# Designing a minibinder against 30S ribosomal protein S9

This site on 30S ribosomal protein S9 poses a mixed chemical problem: its hydrophobic side chains, on both strands and loops, lie among positively charged arginines and lysines. A binder has to cover the nonpolar patches while accommodating the charges beside them.

Target sequence: MEVVKTIGRRKSAIARAYLSEGTGKITINKRDYKDFFTTQNMQYLVEQPLRELDKMSTYDIKVTMSGGGVFGQAEALRLAIARALVEINPEDKKQLKDQGFLVRDPREVERKKPGQKKARKKFQFSKR

Starting design, a helical minibinder of 67 residues: PDLEELGEEFEAGLDEYEAEYGEESSEDFLFEVLMQIIDSGEYSDAEWAAIAQEFMRRLMEREAARQ

The two are predicted to dock like this:
Amino acid sequence: MEVVKTIGRRKSAIARAYLSEGTGKITINKRDYKDFFTTQNMQYLVEQPLRELDKMSTYDIKVTMSGGGVFGQAEALRLAIARALVEINPEDKKQLKDQGFLVRDPREVERKKPGQKKARKKFQFSKR
Amino acid sequence: PDLEELGEEFEAGLDEYEAEYGEESSEDFLFEVLMQIIDSGEYSDAEWAAIAQEFMRRLMEREAARQ
Repeated sequence: MEVVKTIGRRKSAIARAYLSEGTGKITINKRDYKDFFTTQNMQYLVEQPLRELDKMSTYDIKVTMSGGGVFGQAEALRLAIARALVEINPEDKKQLKDQGFLVRDPREVERKKPGQKKARKKFQFSKR
Repeated sequence: PDLEELGEEFEAGLDEYEAEYGEESSEDFLFEVLMQIIDSGEYSDAEWAAIAQEFMRRLMEREAARQ
């Protein structure tokens, strides 16, 4: 399968996740995630979406973590992983949402135009 | 990269996006722009992280000003 790319945010923390088929290796900023999140509580937060779907050893995940405190970083990554799992198998979305792993800003998209789901936007960032 | 210039472009785009889709859509715009930057391949991991922090800072300042 091709690499799945997602982003998650919590407060000032942003996590970029690249998820591909593998053996369960998770690296954050080129370090093992257990070296980045040194407590079992934070490690569990990161693992939750994978444990919910029993995919702890199925994918390799490379993460670029930026900003925030450790708890926000863990939540941002949890969201990024959950979103990647949904892209792989959309049928898992309900399960992950029910557990709260896909909860971002609850005010999301209420202000979007009715019936308009645009991938395209008017702003193009420098590349034409 | 020139973070000041990129941040100004981000803010200009955010103004347009919010005018069309509402202020609650600001996070959607942030994600879309950061994904475009990833897809462009133009920046290293460290540069992307710096850009992401700058855009996040500007977004959070805008959100705080709305209080």

All structures and binding outcomes here are computed predictions, not measurements. Each candidate is made from the running best, initially the starting design, and compared with it. Substitutions are always in the binder.

## The binder's face against the strands

What does I38V/M60D, in helices 2 and 3, do to the starting design?

Predicted affinity rises sharply, and both substitutions are carried forward. Binder I38 rests against target I7, R16 and Y18, whereas the smaller valine keeps only R16. Binder position 60 trades packing against target S12 for a salt bridge with target R9. The new charge pair is a plausible source of the gain, though its effect cannot be separated from the valine's.

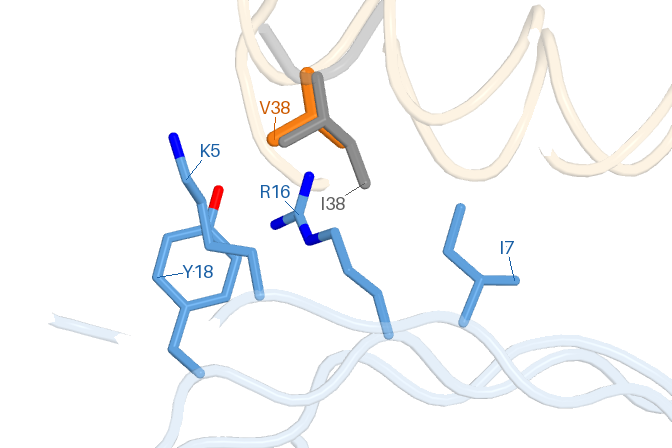
I38V near target K5, I7, R16 and Y18, with the old side chain gray, the new one orange and target residues blue. Throughout, dashed lines are the polar contacts of just the one model drawn; only those that persist from model to model count as bonds in the text.

How does L34I/M35L, at neighboring positions in helix 2, fare?

It brings a large fall in predicted affinity, so the running best stands. Binder L34 only grazes target I7 and I14, and isoleucine packs against both. Binder M35 covers target K5, T6 and I7, but leucine misses T6. Elsewhere, binder W48 loses target I7, and binder Q53 loses its hydrogen bonds to target S66. Changed branching may disturb the surrounding fit even when hydrophobic character is conserved.

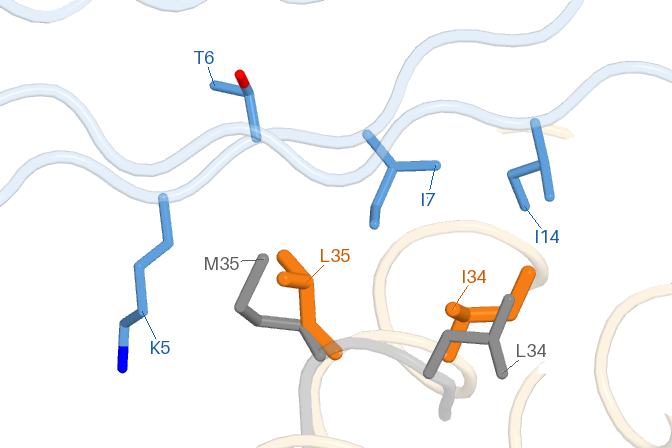
L34I/M35L beside target K5, T6, I7 and I14.

What follows from D28S/A49I, in helices 2 and 3?

Predicted affinity falls steeply, and the candidate is dropped. Binder D28 merely brushes target Q116, as binder A49 does target S66. The candidate has no reliable bound arrangement, and these light contacts do not explain why.

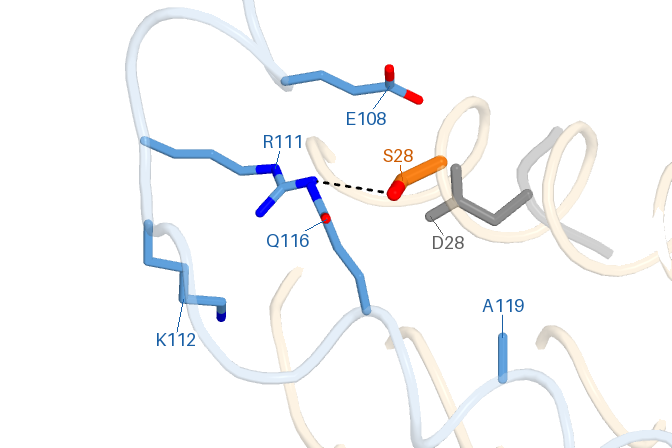
D28S with target R111, K112 and Q116.

Where does L34M/Q53E leave the design?

Far lower in predicted affinity, so neither substitution stays. Binder L34 lies lightly against target I7 and I14, while Q53, in helix 3, hydrogen-bonds to target S66 and to the backbone at S12 and S66. The new contacts are uncertain. Glutamate lacks glutamine's hydrogen-bond donor, which could matter here, but the methionine may also contribute.

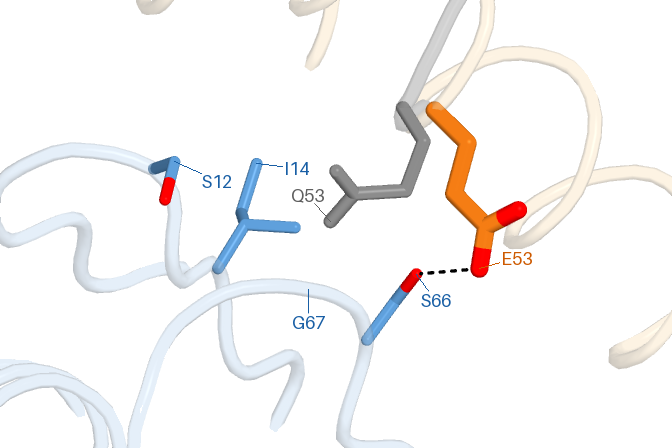
Q53E among target S12, I14, S66 and G67.

## Across the strands and the C-terminal loop

What is the effect of Q36E/W48P?

Predicted affinity drops heavily, and the running best is unchanged. Binder Q36, in helix 2, hydrogen-bonds to the target backbone at F123 and F125. Binder W48, in helix 3, spans target I7, I14, R16 and T64. The candidate cannot be placed with confidence. Proline removes a broad ring and tends to disrupt helices, while glutamate removes a donor, so either could be responsible.

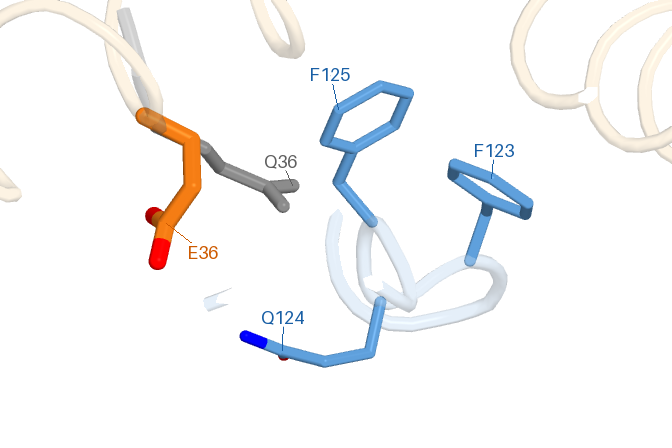
Q36E laid onto the earlier design's pose, with target F123, Q124 and F125.

How does the design respond to E32P/Q53F?

Its predicted affinity falls a long way, and the pair is set aside. Binder E32, in helix 2, lies against target A119 and R120 and hydrogen-bonds to the R120 backbone. No dependable complex emerges after the change. Proline may distort that helix, and phenylalanine cannot reproduce the hydrogen bonds from binder Q53 to target S12 and S66.

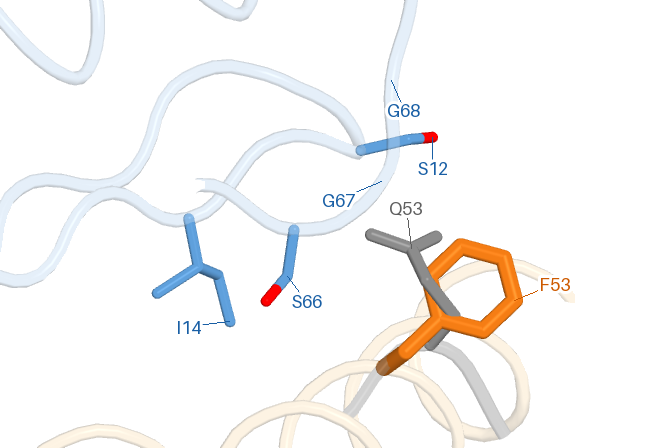
Q53F near target S12, I14 and S66.

What happens with G13M/M35T?

A steep fall in predicted affinity rules it out. Binder G13, in helix 1, hardly reaches target F123, while binder M35 stretches along target K5, T6 and I7. Where the replacements sit is unresolved. Threonine may be too short to cover that strand, or the added bulk at position 13 may crowd the loop.

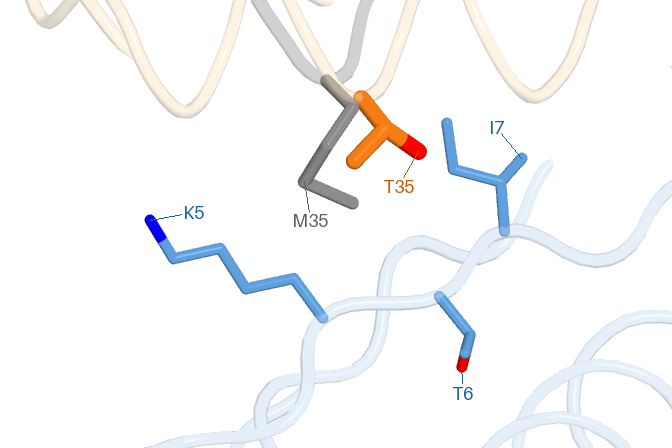
M35T alongside target K5, T6 and I7.

What comes of E9I/V33A, in helices 1 and 2?

Predicted affinity rises, making this the running best. Binder position 9 contacts target F125 before and after, but now offers the ring a nonpolar side chain. At binder position 33, alanine keeps target F125 and gives up F123, against which binder Q36 now packs. A better hydrophobic match around F125 may outweigh two losses: the salt bridge from binder E27 to target R9, and the contact of binder M56 with target S12. Neither substitution is tested alone.

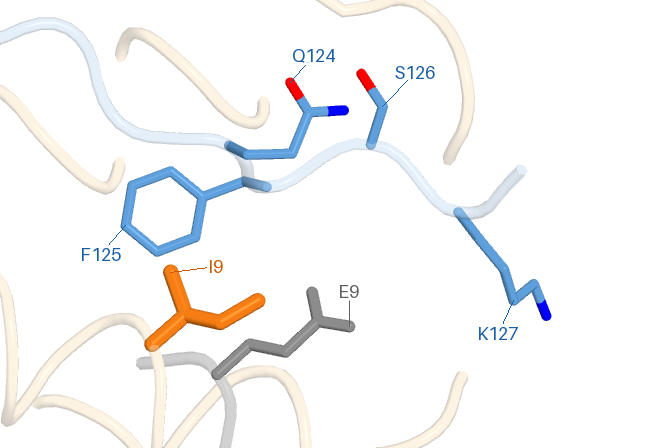
E9I with target Q124, F125, S126 and K127.

How does E27Q/Q36I, within helix 2, compare?

Predicted affinity falls markedly, and the candidate is not kept. Binder E27 forms a salt bridge with target R104, whereas glutamine only skims R104 and R9. Isoleucine at binder position 36 extends packing from target F123 to R120 and F125 as well. The binder shifts, bringing its Y17 and E20 to target K122 but separating its M35 from target T6 and its F55 from target F125. The added loop contacts apparently cannot repay these losses.

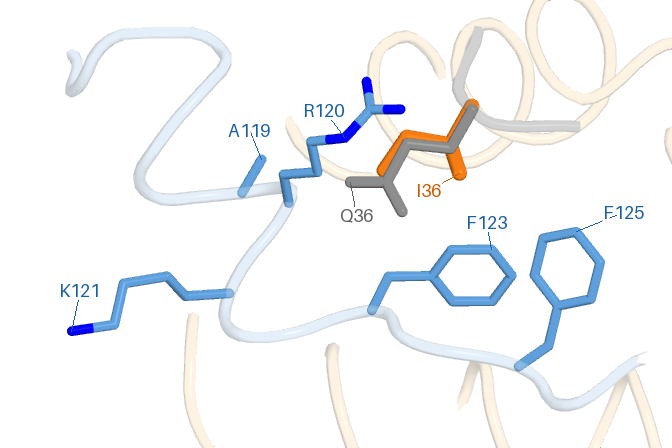
Q36I near target R120, F123 and F125.

## The hydrophobic patches and their charged neighbors

What does F31Q/A49G do?

It lowers predicted affinity greatly, leaving the running best in place. Binder F31, in helix 2, packs across target I7, G8, R9 and R83, while glutamine offers only a hydrogen bond to R83. Binder position 49 stays in marginal contact with target S66. Lost aromatic packing is a likely cost, and glycine may loosen helix 3. New contacts from binder E27 and L30 to target R9 do not appear to compensate.

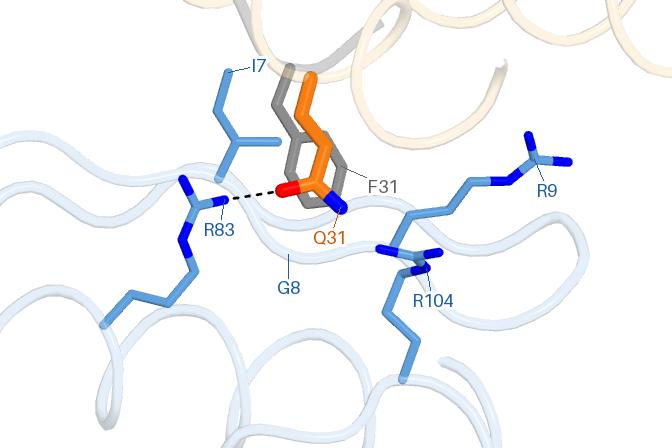
F31Q among target I7, G8, R9 and R83.

What results from L6D/L34E?

Predicted affinity plunges, and both leucines are retained. Binder L6, in helix 1, sits against target F125, and binder L34 lies at the edge of target I7 and I14. The candidate finds no trustworthy placement. Although the target is rich in positive charge, these carboxylates would probably face nonpolar groups that cannot replace the water around them.

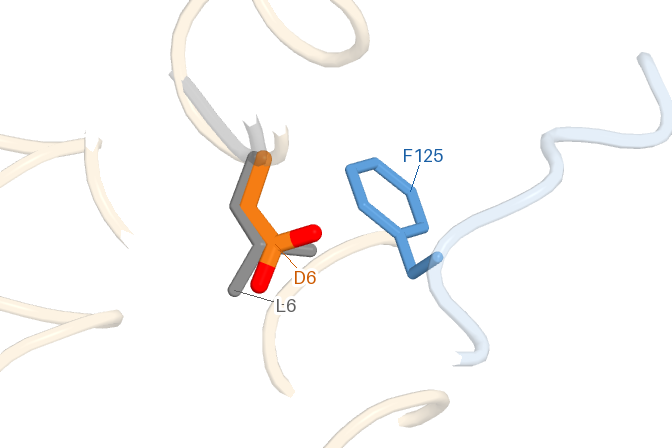
L6D laid onto the earlier design's pose, with target F125.

How does D45Q/L59E, within helix 3, turn out?

The fall in predicted affinity is large, and the pair is discarded. Binder D45 forms a salt bridge with target R16 and touches T64, while binder L59 scarcely meets target R9. The replacements have no reliable contacts to compare. Losing the R16 charge pair may hurt, and a new acid near R9 does not rescue the candidate.

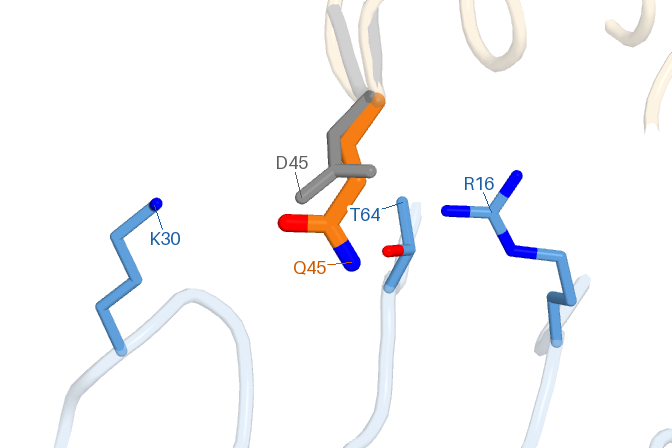
D45Q laid onto the earlier design's pose, with target R16, K30 and T64.

Where does Y17Q/D28E take the design?

Predicted affinity rises, and both substitutions join the running best. Binder Y17, in helix 1, has no steady target partner, and glutamine just brushes target A119 and K121. Binder D28 now only grazes target K112, but glutamate, one methylene longer, forms a salt bridge with target R83. Binder I9 also gains packing with target F123, and binder F29 with target K121. The acid's extra reach is an attractive explanation, although position 17 may share the credit.

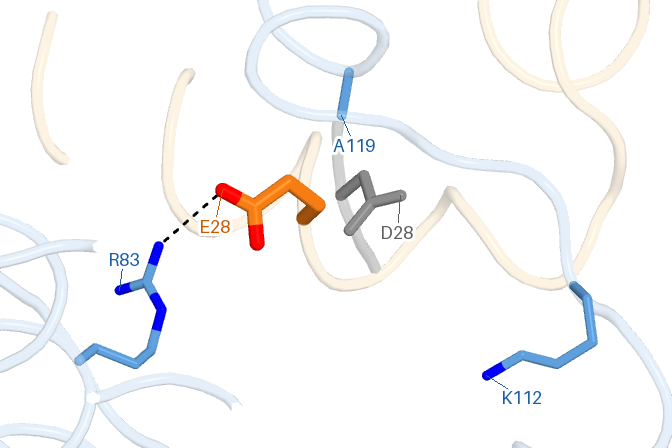
D28E with target R83, K112 and A119.

What is the outcome of M35Y/W48D?

Predicted affinity falls far below that of the running best, which stays. Binder M35 and W48 together cover target K5, T6, I7, I14 and R16, and the candidate's position on the target is uncertain. Aspartate could in principle pair with R16 but cannot supply tryptophan's nonpolar surface. Tyrosine may also fit the strand less readily than flexible methionine.

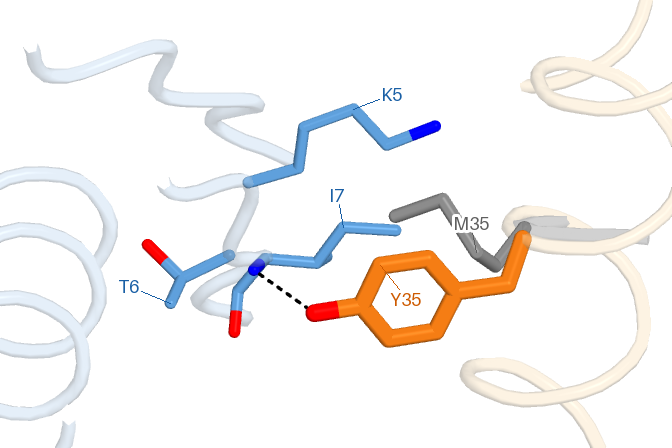
M35Y beside target K5, T6 and I7.

How does V38L/A52L fare?

It suffers a sharp drop in predicted affinity and is left behind. Binder V38 contacts target R16, and binder A52, in helix 3, contacts target I14. With no convincing complex to inspect, one possible reading is that the larger leucines hold the helices away from the strands.

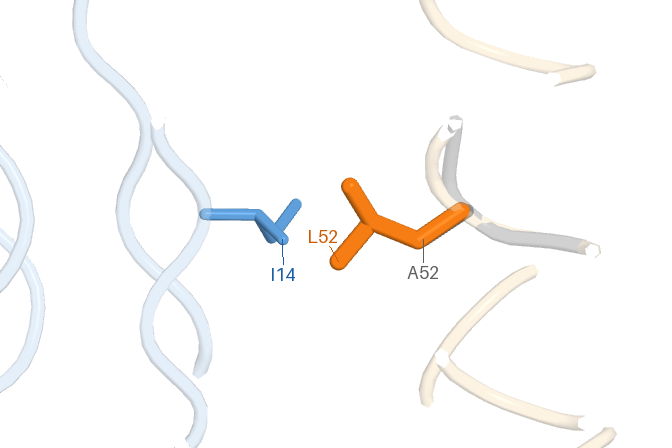
A52L laid onto the earlier design's pose, with target I14.

What follows from F31M/D45S?

Predicted affinity falls substantially, so neither substitution is adopted. Methionine at binder position 31 preserves contact with target I7, G8 and R9 but loses R83. Serine at binder position 45 turns the salt bridge with target R16 into a hydrogen bond. Binder E28 also loses its bridge to target R83, and binder Q53 its bond to the target S12 backbone. Similar contacts, it seems, can be weaker stand-ins.

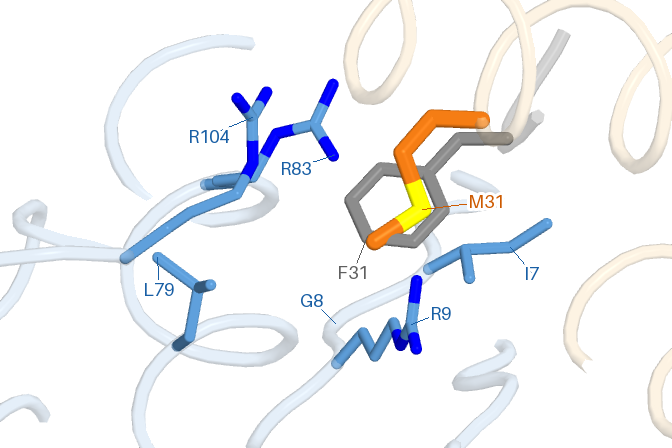
F31M among target I7, G8, R9 and R83.

## The whole interface

The best design overall combines E9I/Y17Q/D28E/V33A/I38V/M60D, and its predicted affinity is far above that of the start.

Its sequence: PDLEELGEIFEAGLDEQEAEYGEESSEEFLFEALMQIVDSGEYSDAEWAAIAQEFMRRLDEREAARQ

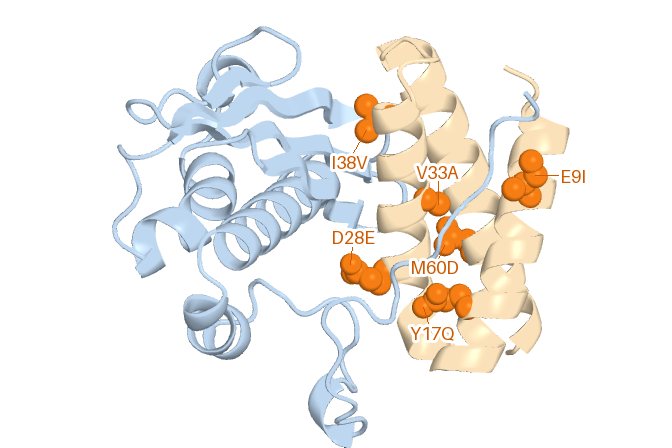
The final complex, with the target pale blue, the binder pale orange and side chains that differ from the start as orange spheres.

Because substitutions come in pairs, preferences at single positions remain inferences. Against the target's strands, the predictions favor aromatic binder residues F31 and W48, a flexible M35, and compact V38 and A52. Around target F123 and F125, they favor the nonpolar binder residues L6, I9, F29, A33, I37 and F55.

They also favor binder acids that reach specific target charges: E27 to R104, E28 to R83, E32 to R120, D45 to R16 and D60 to R9. Binder Q36 and Q53 supply amides for hydrogen bonds to the target backbone. The predictions argue against prolines in the contacting helices, acids facing hydrophobic patches, extra bulk at small interface positions, and giving up the aromatic rings or established salt bridges.